Nanobody substitutions against a bacterial YcfA-like protein

This site on a bacterial YcfA-like protein posed a mixed chemical problem: covering exposed hydrophobic side chains while satisfying the backbone groups and charges around them.

Target sequence: MGRLSNISGKQTVKIFEKFGYAVDHQTGSHIILWHESKPILSVPNHKELAPGLLRSLIRQAEITVDEFLGNK

Starting nanobody: QVQLVESGGGVVQTGDSLMLSCTVSGHPFRLLNLGWFRQTPRKQREFVAAIRWKDGDTIYGNSVKGRFTVSRDNAKNMVYLRMNSLKPEDTAVYFCAVLPNDISPGVSVEIVPYWGQGTQVTVSS

Here is the predicted structure of the unmutated complex.
């Protein structure tokens, strides 16, 4: 719960970039992340992401919560 | 980086069936959440149906539930929309789309990552 609170969309994008994702484009309030062999991710460009959404994105990116947080 | 090309639109009569197809390229097809939206003149695009890549689960808009079926063929990189019992109210341009992480009937068009060009379906009374 509290481990994934207070993390912004922009912080999330920067972390996923360390795992091979690249910003493809932005549509509305979402930043679209592309990877050649992993699922495309849609990250809300909000000041704080819902922890459940963030956990889902981390799972789709095929990394652990520890790996994600270790790259803040 | 994803390309989507719809086909199968046309003019049909009330009560007819029609199947739309969408060919998808540019990213591993098996990893894409895919769906269909539609748009009439003077209205925003409306969610029609979606199919999730992970489990194949399907979700439908209330106005099409029971009449439309979304499906996918991973071998052909295609997603389909089978439309049965068509009504004049189904007249619209239908768009194939890649959908964001979680799929819901209320998904906003503004967050859709990739769109096709659309195919016209016209249902005569």
């Amino acid at each position: 719960m509290g481990r994934l609170s207070n993390i912004s969309g922009k912080q999330t994008v920067k972390i996923f970039e360390k795992f091979g994702y690249a910003v493809d484009h932005q549509t509305g309030s979402h930043i679209i992340l592309w990877h050649e062999s992993k699922p495309i991710l849609s990250v809300p460009n909000h000041k704080e992401l819902a922890p459940g959404l963030l956990r889902s994105l981390i799972r789709q990116a095929e990394i652990t919560v520890d790996e994600f947080l270790g790259n803040k | 980086q994803v390309q989507l090309v719809e086909s199968g639109g046309g003019v049909v009569q009330t009560g007819d069936s029609l199947m739309l197809s969408c060919t998808v390229s540019g990213h591993p097809f098996r990893l894409l959440n895919l769906g269909w939206f539609r748009q009439t003149p003077r209205k925003q695009r409306e969610f029609v149906a979606a199919i999730r890549w992970k489990d194949g689960d399907t979700i439908y808009g209330n106005s099409v539930k029971g009449r439309f079926t979304v499906s996918r063929d991973n071998a052909k990189n295609m997603v389909y929309l089978r439309m049965n019992s068509l009504k004049p109210e189904d007249t619209a341009v239908y768009f194939c789309a890649v959908l964001p992480n979680d799929i819901s009937p209320g998904v906003s068009v503004e967050i859709v990552p990739y769109w096709g060009q659309g195919t016209q379906v016209t249902v005569s009374s």

Numbering is sequential along each chain, not by an antibody scheme. All structures and outcomes were computed, and none was measured.

Initially, binder His27 in CDR1 lay against target Trp34, Pro39 and Ile40, while CDR3 ran alongside target Asp24 to Ile32. Each design modified the parent, meaning the best binder so far.

1. The binder received asparagine in place of Leu32 and threonine in place of Val112, which had grazed target Ile40 and Thr27, respectively. The predicted verdict was strongly unfavorable. No reliable pose emerged, and such light contacts did not explain why.

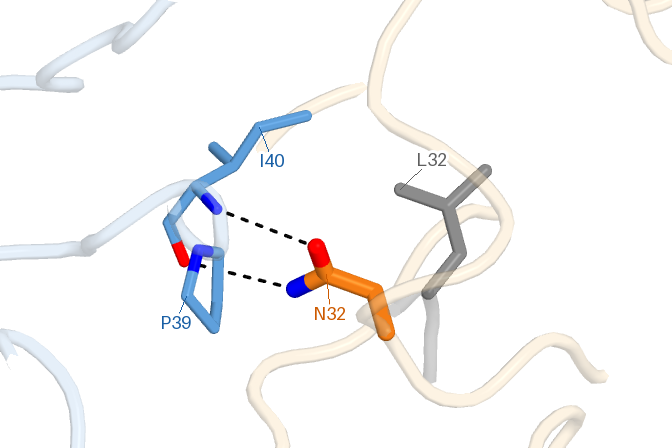
Asparagine in place of Leu32 near target Pro39 and Ile40, with the old side chain gray, the new orange and target residues blue. In every panel, a dashed line is a polar contact in that particular model; some don't hold up in repeat predictions, and the text doesn't count them.

2. This design put leucine in place of Gly26, glycine in place of Pro100 and valine in place of Tyr114. Only the tyrosine had made substantial contact, hydrogen-bonding to target Asp24 and covering His25, Ile32 and Ile40. The modelled binder became far less sticky. It had no dependable pose, possibly because valine lacked the ring and hydroxyl.

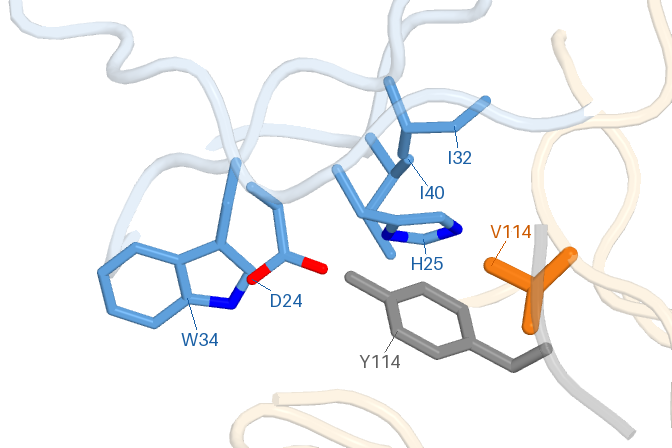
Valine in place of Tyr114, near target Asp24, His25 and Ile40.

3. Glycine went in place of Asn101, which had contacted target Ser42 and Gln60, and proline in place of Ile111, which had touched target His30. The variant was a worse predicted binder than the parent. Proline met target Thr27 and His30, but glycine lost the Ser42 hydrogen bond, and binder Glu110 lost its backbone bonds, suggesting a loosened CDR3.

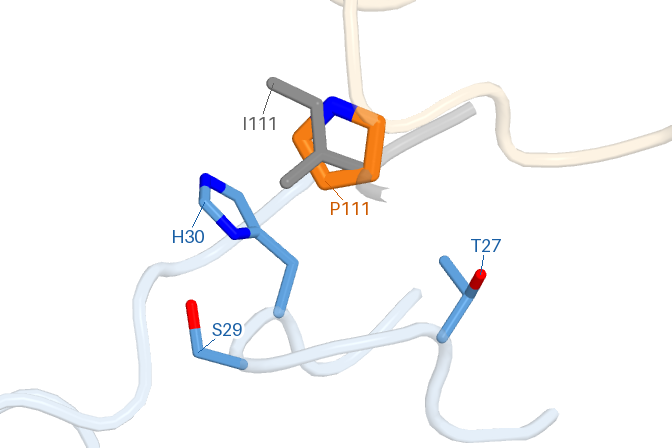
Proline in place of Ile111, near target Thr27 and His30.

4. Next came arginine in place of Leu31, serine in place of Lys54 and valine in place of Pro105. Leucine had rested on target Lys38, lysine had brushed target Arg59, and proline had no lasting contact. Predicted affinity fell. Arginine formed a salt bridge with target Glu62 and the others stayed clear, so the contacts left the loss unexplained.

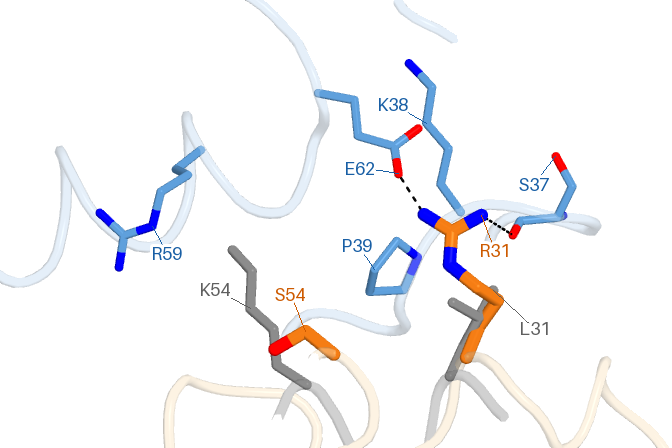
Arginine in place of Leu31 and serine in place of Lys54, near target Lys38, Arg59 and Glu62.

5. The design combined tryptophan in place of His27, valine in place of Asn101 and serine in place of Ile111. Histidine had hydrogen-bonded to the target backbone at His35 and Lys38, and asparagine at Ser42, while isoleucine had touched target His30. This binder was expected to bind much less tightly. Those hydrogen bonds vanished, probably outweighing gains such as serine's backbone bond to target Ser42.

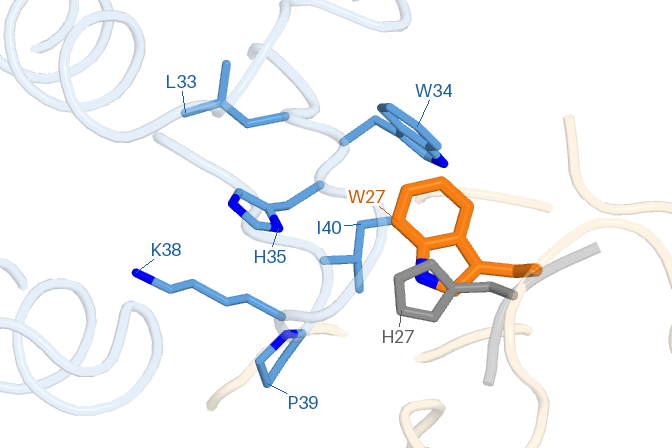
Tryptophan in place of His27, near target Trp34, His35 and Lys38.

6. Serine in place of Lys54, which had skimmed target Arg59, accompanied glutamate in place of Asp102, which had no steady partner. The computed verdict was favorable, and this became the parent. Serine made no lasting contact, glutamate just reached target Leu53, and binder Gln1 met target Asp24. Glutamate's extra length may have helped.

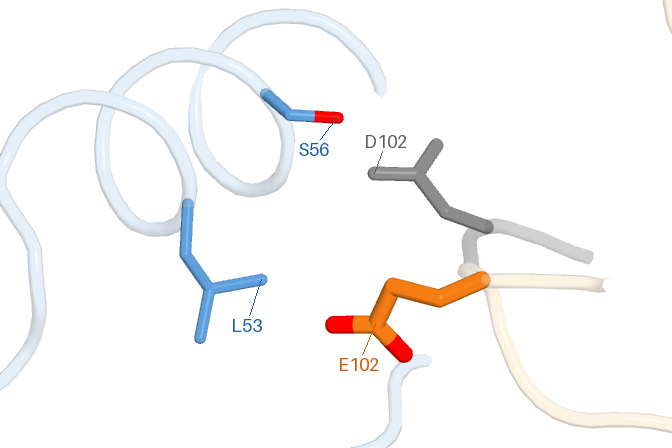
Glutamate in place of Asp102, near target Leu53 and Ser56.

7. Glutamate went in place of the unengaged Ser54, and aspartate in place of Glu110, whose backbone had bonded to target Thr27 and Gly28. The modelled binder was about as sticky as the parent, which was retained. The backbone bonds survived, and the new glutamate paired with target Arg59, perhaps gaining little over contact with water.

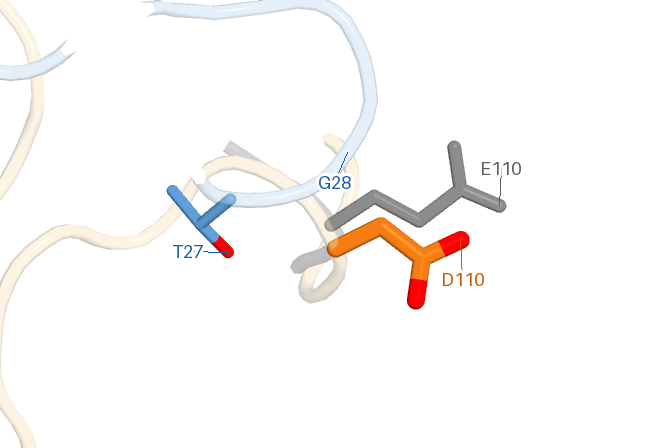
Aspartate in place of Glu110, near target Thr27 and Gly28.

8. CDR3 received alanine in place of Val109, aspartate in place of Glu110 and proline in place of Ile111. Valine had no steady contact, glutamate had bonded to target Thr27 and Gly28, and isoleucine had met target His30. The variant was a better predicted binder and became the parent. The Gly28 bond disappeared, but proline kept the His30 contact and added a backbone bond to target Ser42. With binder Asn101 present, unlike in design 3, proline's rigidity may have steadied the loop.

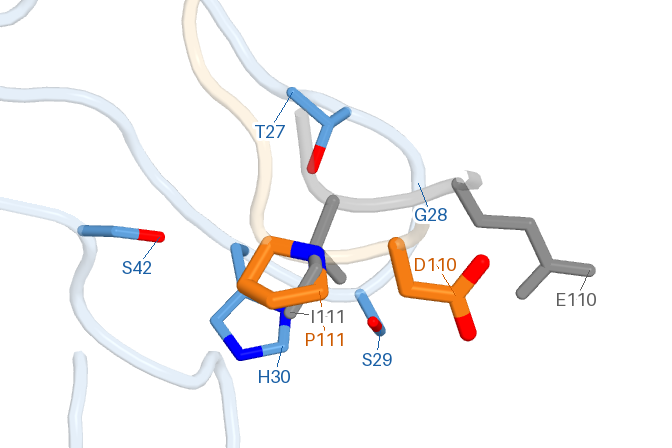
Proline in place of Ile111 and aspartate in place of Glu110, near target Thr27, His30 and Ser42.

9. This design had asparagine in place of Gly26, proline in place of Leu31 and tyrosine in place of Asn101. The originals had touched target Trp34 (lightly), Lys38 and Gln60, respectively. The prediction was a large loss of affinity. No trustworthy pose remained, so the cause was unclear.

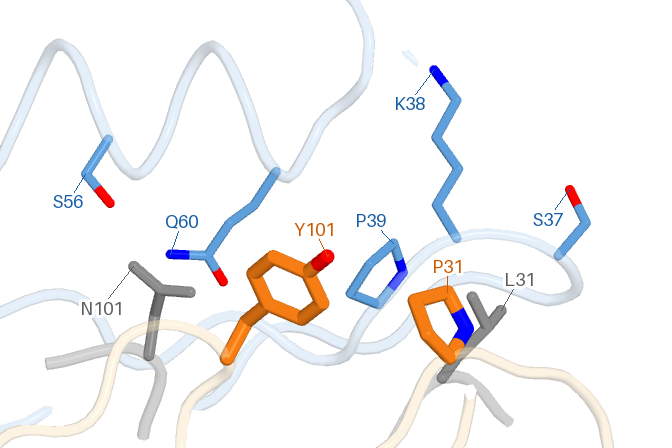
Tyrosine in place of Asn101 and proline in place of Leu31, near target Lys38 and Gln60.

10. Arginine in place of Leu31, which had leaned on target Lys38, joined glutamate in place of Ser54 and leucine in place of Val107, both previously unengaged. This binder was expected to bind more tightly and became the parent. Arginine bonded to the target's Ser37 backbone, lay against Pro39 and paired with Glu62. Glutamate paired with target Arg59, while leucine stayed clear. Complementary charges plausibly helped, although neither pair had brought a gain in designs 4 or 7.

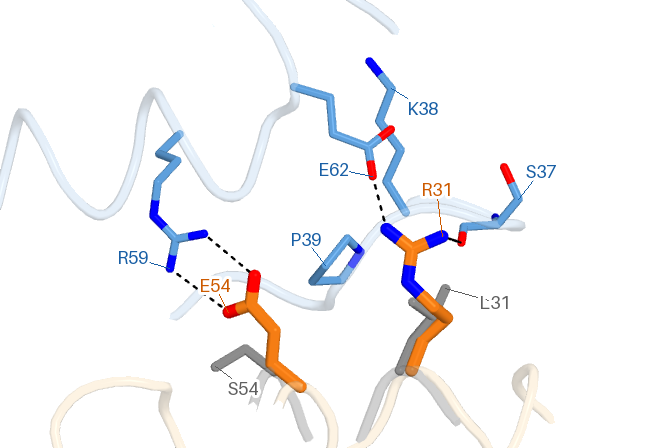
Arginine in place of Leu31 and glutamate in place of Ser54, near target Arg59 and Glu62.

11. CDR1 took tyrosine in place of His27 and tryptophan in place of Arg31. Both originals had bonded to the target's loop backbone, and arginine also to target Glu62. The predicted verdict was strongly unfavorable. The aromatics kept the backbone bonds, so the lost salt bridge or added bulk may have been responsible.

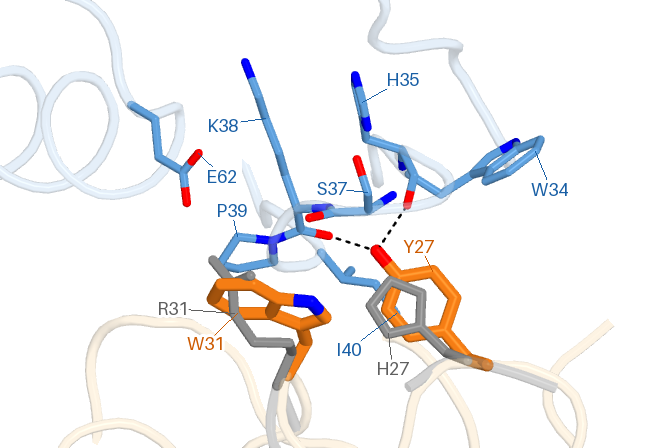
Tyrosine in place of His27 and tryptophan in place of Arg31, near target Trp34, Pro39 and Glu62.

12. The substitutions were leucine in place of His27, asparagine in place of Pro111 and phenylalanine in place of Pro113. The originals' target partners had included Trp34, His30 and Ile32, respectively. The modelled binder became far less sticky. Phenylalanine preserved its position's contacts, but leucine lost histidine's hydrogen bonds and asparagine disengaged, probably weakening both loops' hold.

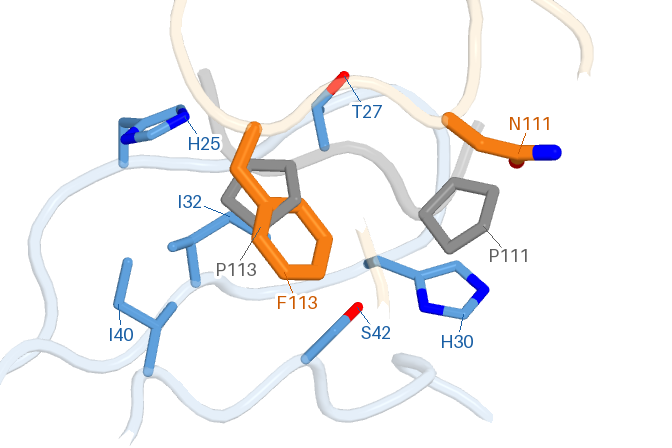
Phenylalanine in place of Pro113 and asparagine in place of Pro111, near target His30, Ile32 and Ser42.

13. Tyrosine went in place of both Val98 and Asn101, and histidine in place of Tyr114. On the target, valine had grazed Ile40, asparagine had bonded to Ser56, and the original tyrosine to Asp24. The variant was a far worse predicted binder than the parent. Both new tyrosines made hydrogen bonds, but histidine scarcely reached target Asp24, His25 and Ile40, suggesting that Tyr114 was hard to replace.

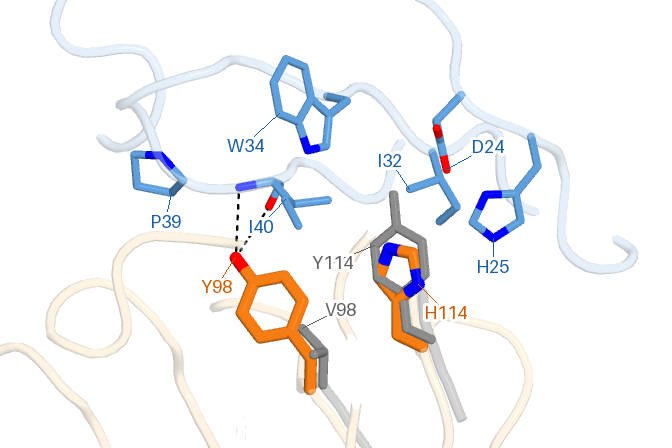
Histidine in place of Tyr114 and tyrosine in place of Val98, near target Asp24, His25 and Ile40.

14. This design carried valine in place of Pro28, glutamate in place of Asp110 and lysine in place of Pro113. On the target, the first had brushed Glu36 and Ser37, the second had bonded to Thr27, and the third had covered Ile32 and Ile40. Predicted affinity dropped sharply. No credible pose resulted, perhaps because lysine brought charge to a hydrophobic patch.

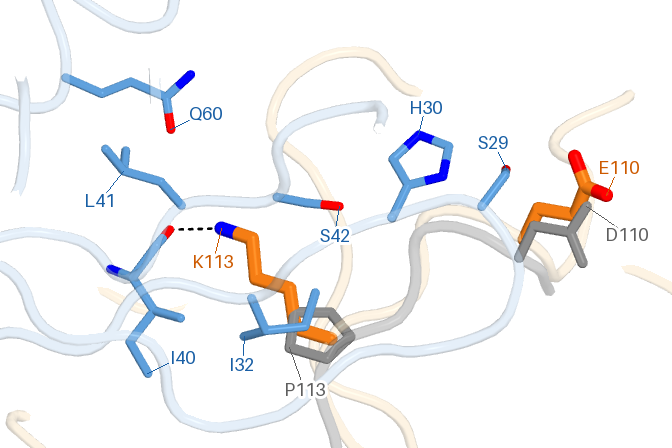
Lysine in place of Pro113 and glutamate in place of Asp110, near target His30, Ile32 and Ile40.

15. Isoleucine went in place of Pro28, which had skimmed target Ser37, and phenylalanine in place of Arg31, the partner of target Glu62. This binder was expected to bind less tightly. Both newcomers lay against the target loop, but that apparently failed to replace arginine's salt bridge and hydrogen bond.

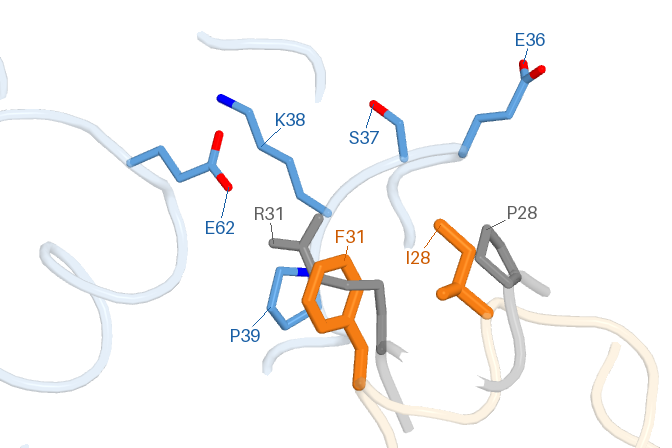
Phenylalanine in place of Arg31 and isoleucine in place of Pro28, near target Ser37, Pro39 and Glu62.

16. The binder received methionine in place of Arg31, leucine in place of Val98 and valine in place of Glu102. Their target contacts had included Glu62, Ile40 (faintly) and Ser56, respectively. The computed verdict was strongly unfavorable. Without a reliable pose, the removal of polar groups was only a possible cause.

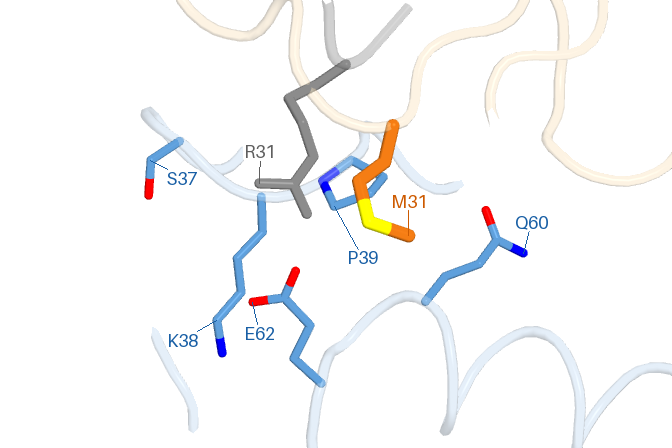
Methionine in place of Arg31, laid onto the parent's pose, near target Ser37, Pro39 and Glu62.

Design 10 was the best overall, with a confidently modelled interface and far better predicted binding than the start. It carried Arg31, Glu54, Glu102, Leu107, Ala109, Asp110 and Pro111.

Final nanobody: QVQLVESGGGVVQTGDSLMLSCTVSGHPFRRLNLGWFRQTPRKQREFVAAIRWEDGDTIYGNSVKGRFTVSRDNAKNMVYLRMNSLKPEDTAVYFCAVLPNEISPGLSADPVPYWGQGTQVTVSS

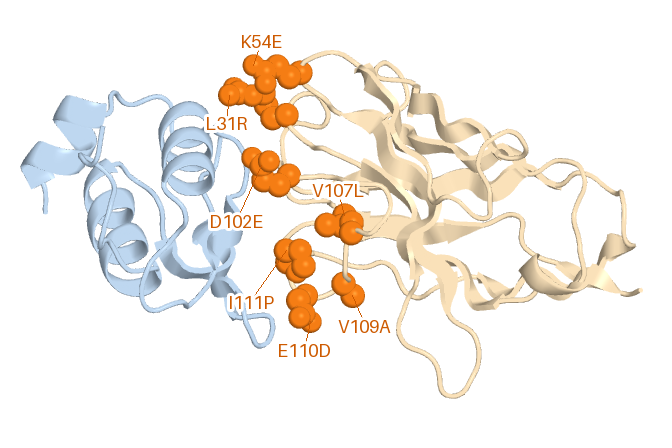
The whole final complex, with the target pale blue, the binder pale orange and side chains differing from the start as orange spheres.

Because substitutions always came in groups, individual preferences remained inferences. The predictions favored binder His27 and Tyr114, rings that covered target Trp34 and Ile40 while making hydrogen bonds. They also favored a CDR3 that bonded through its backbone at positions 110, 111 and 113, with prolines against target His30 and Ile32.

Around that core, they favored binder Asn101 and Glu102 as polar partners for target Ser56, and a long, positive side chain at 31 facing target Glu62. An acid at 54 facing target Arg59 had weaker support. They disfavored designs that replaced binder His27, Asn101 or Tyr114, put charge at 113, or traded Arg31 for a hydrophobic residue.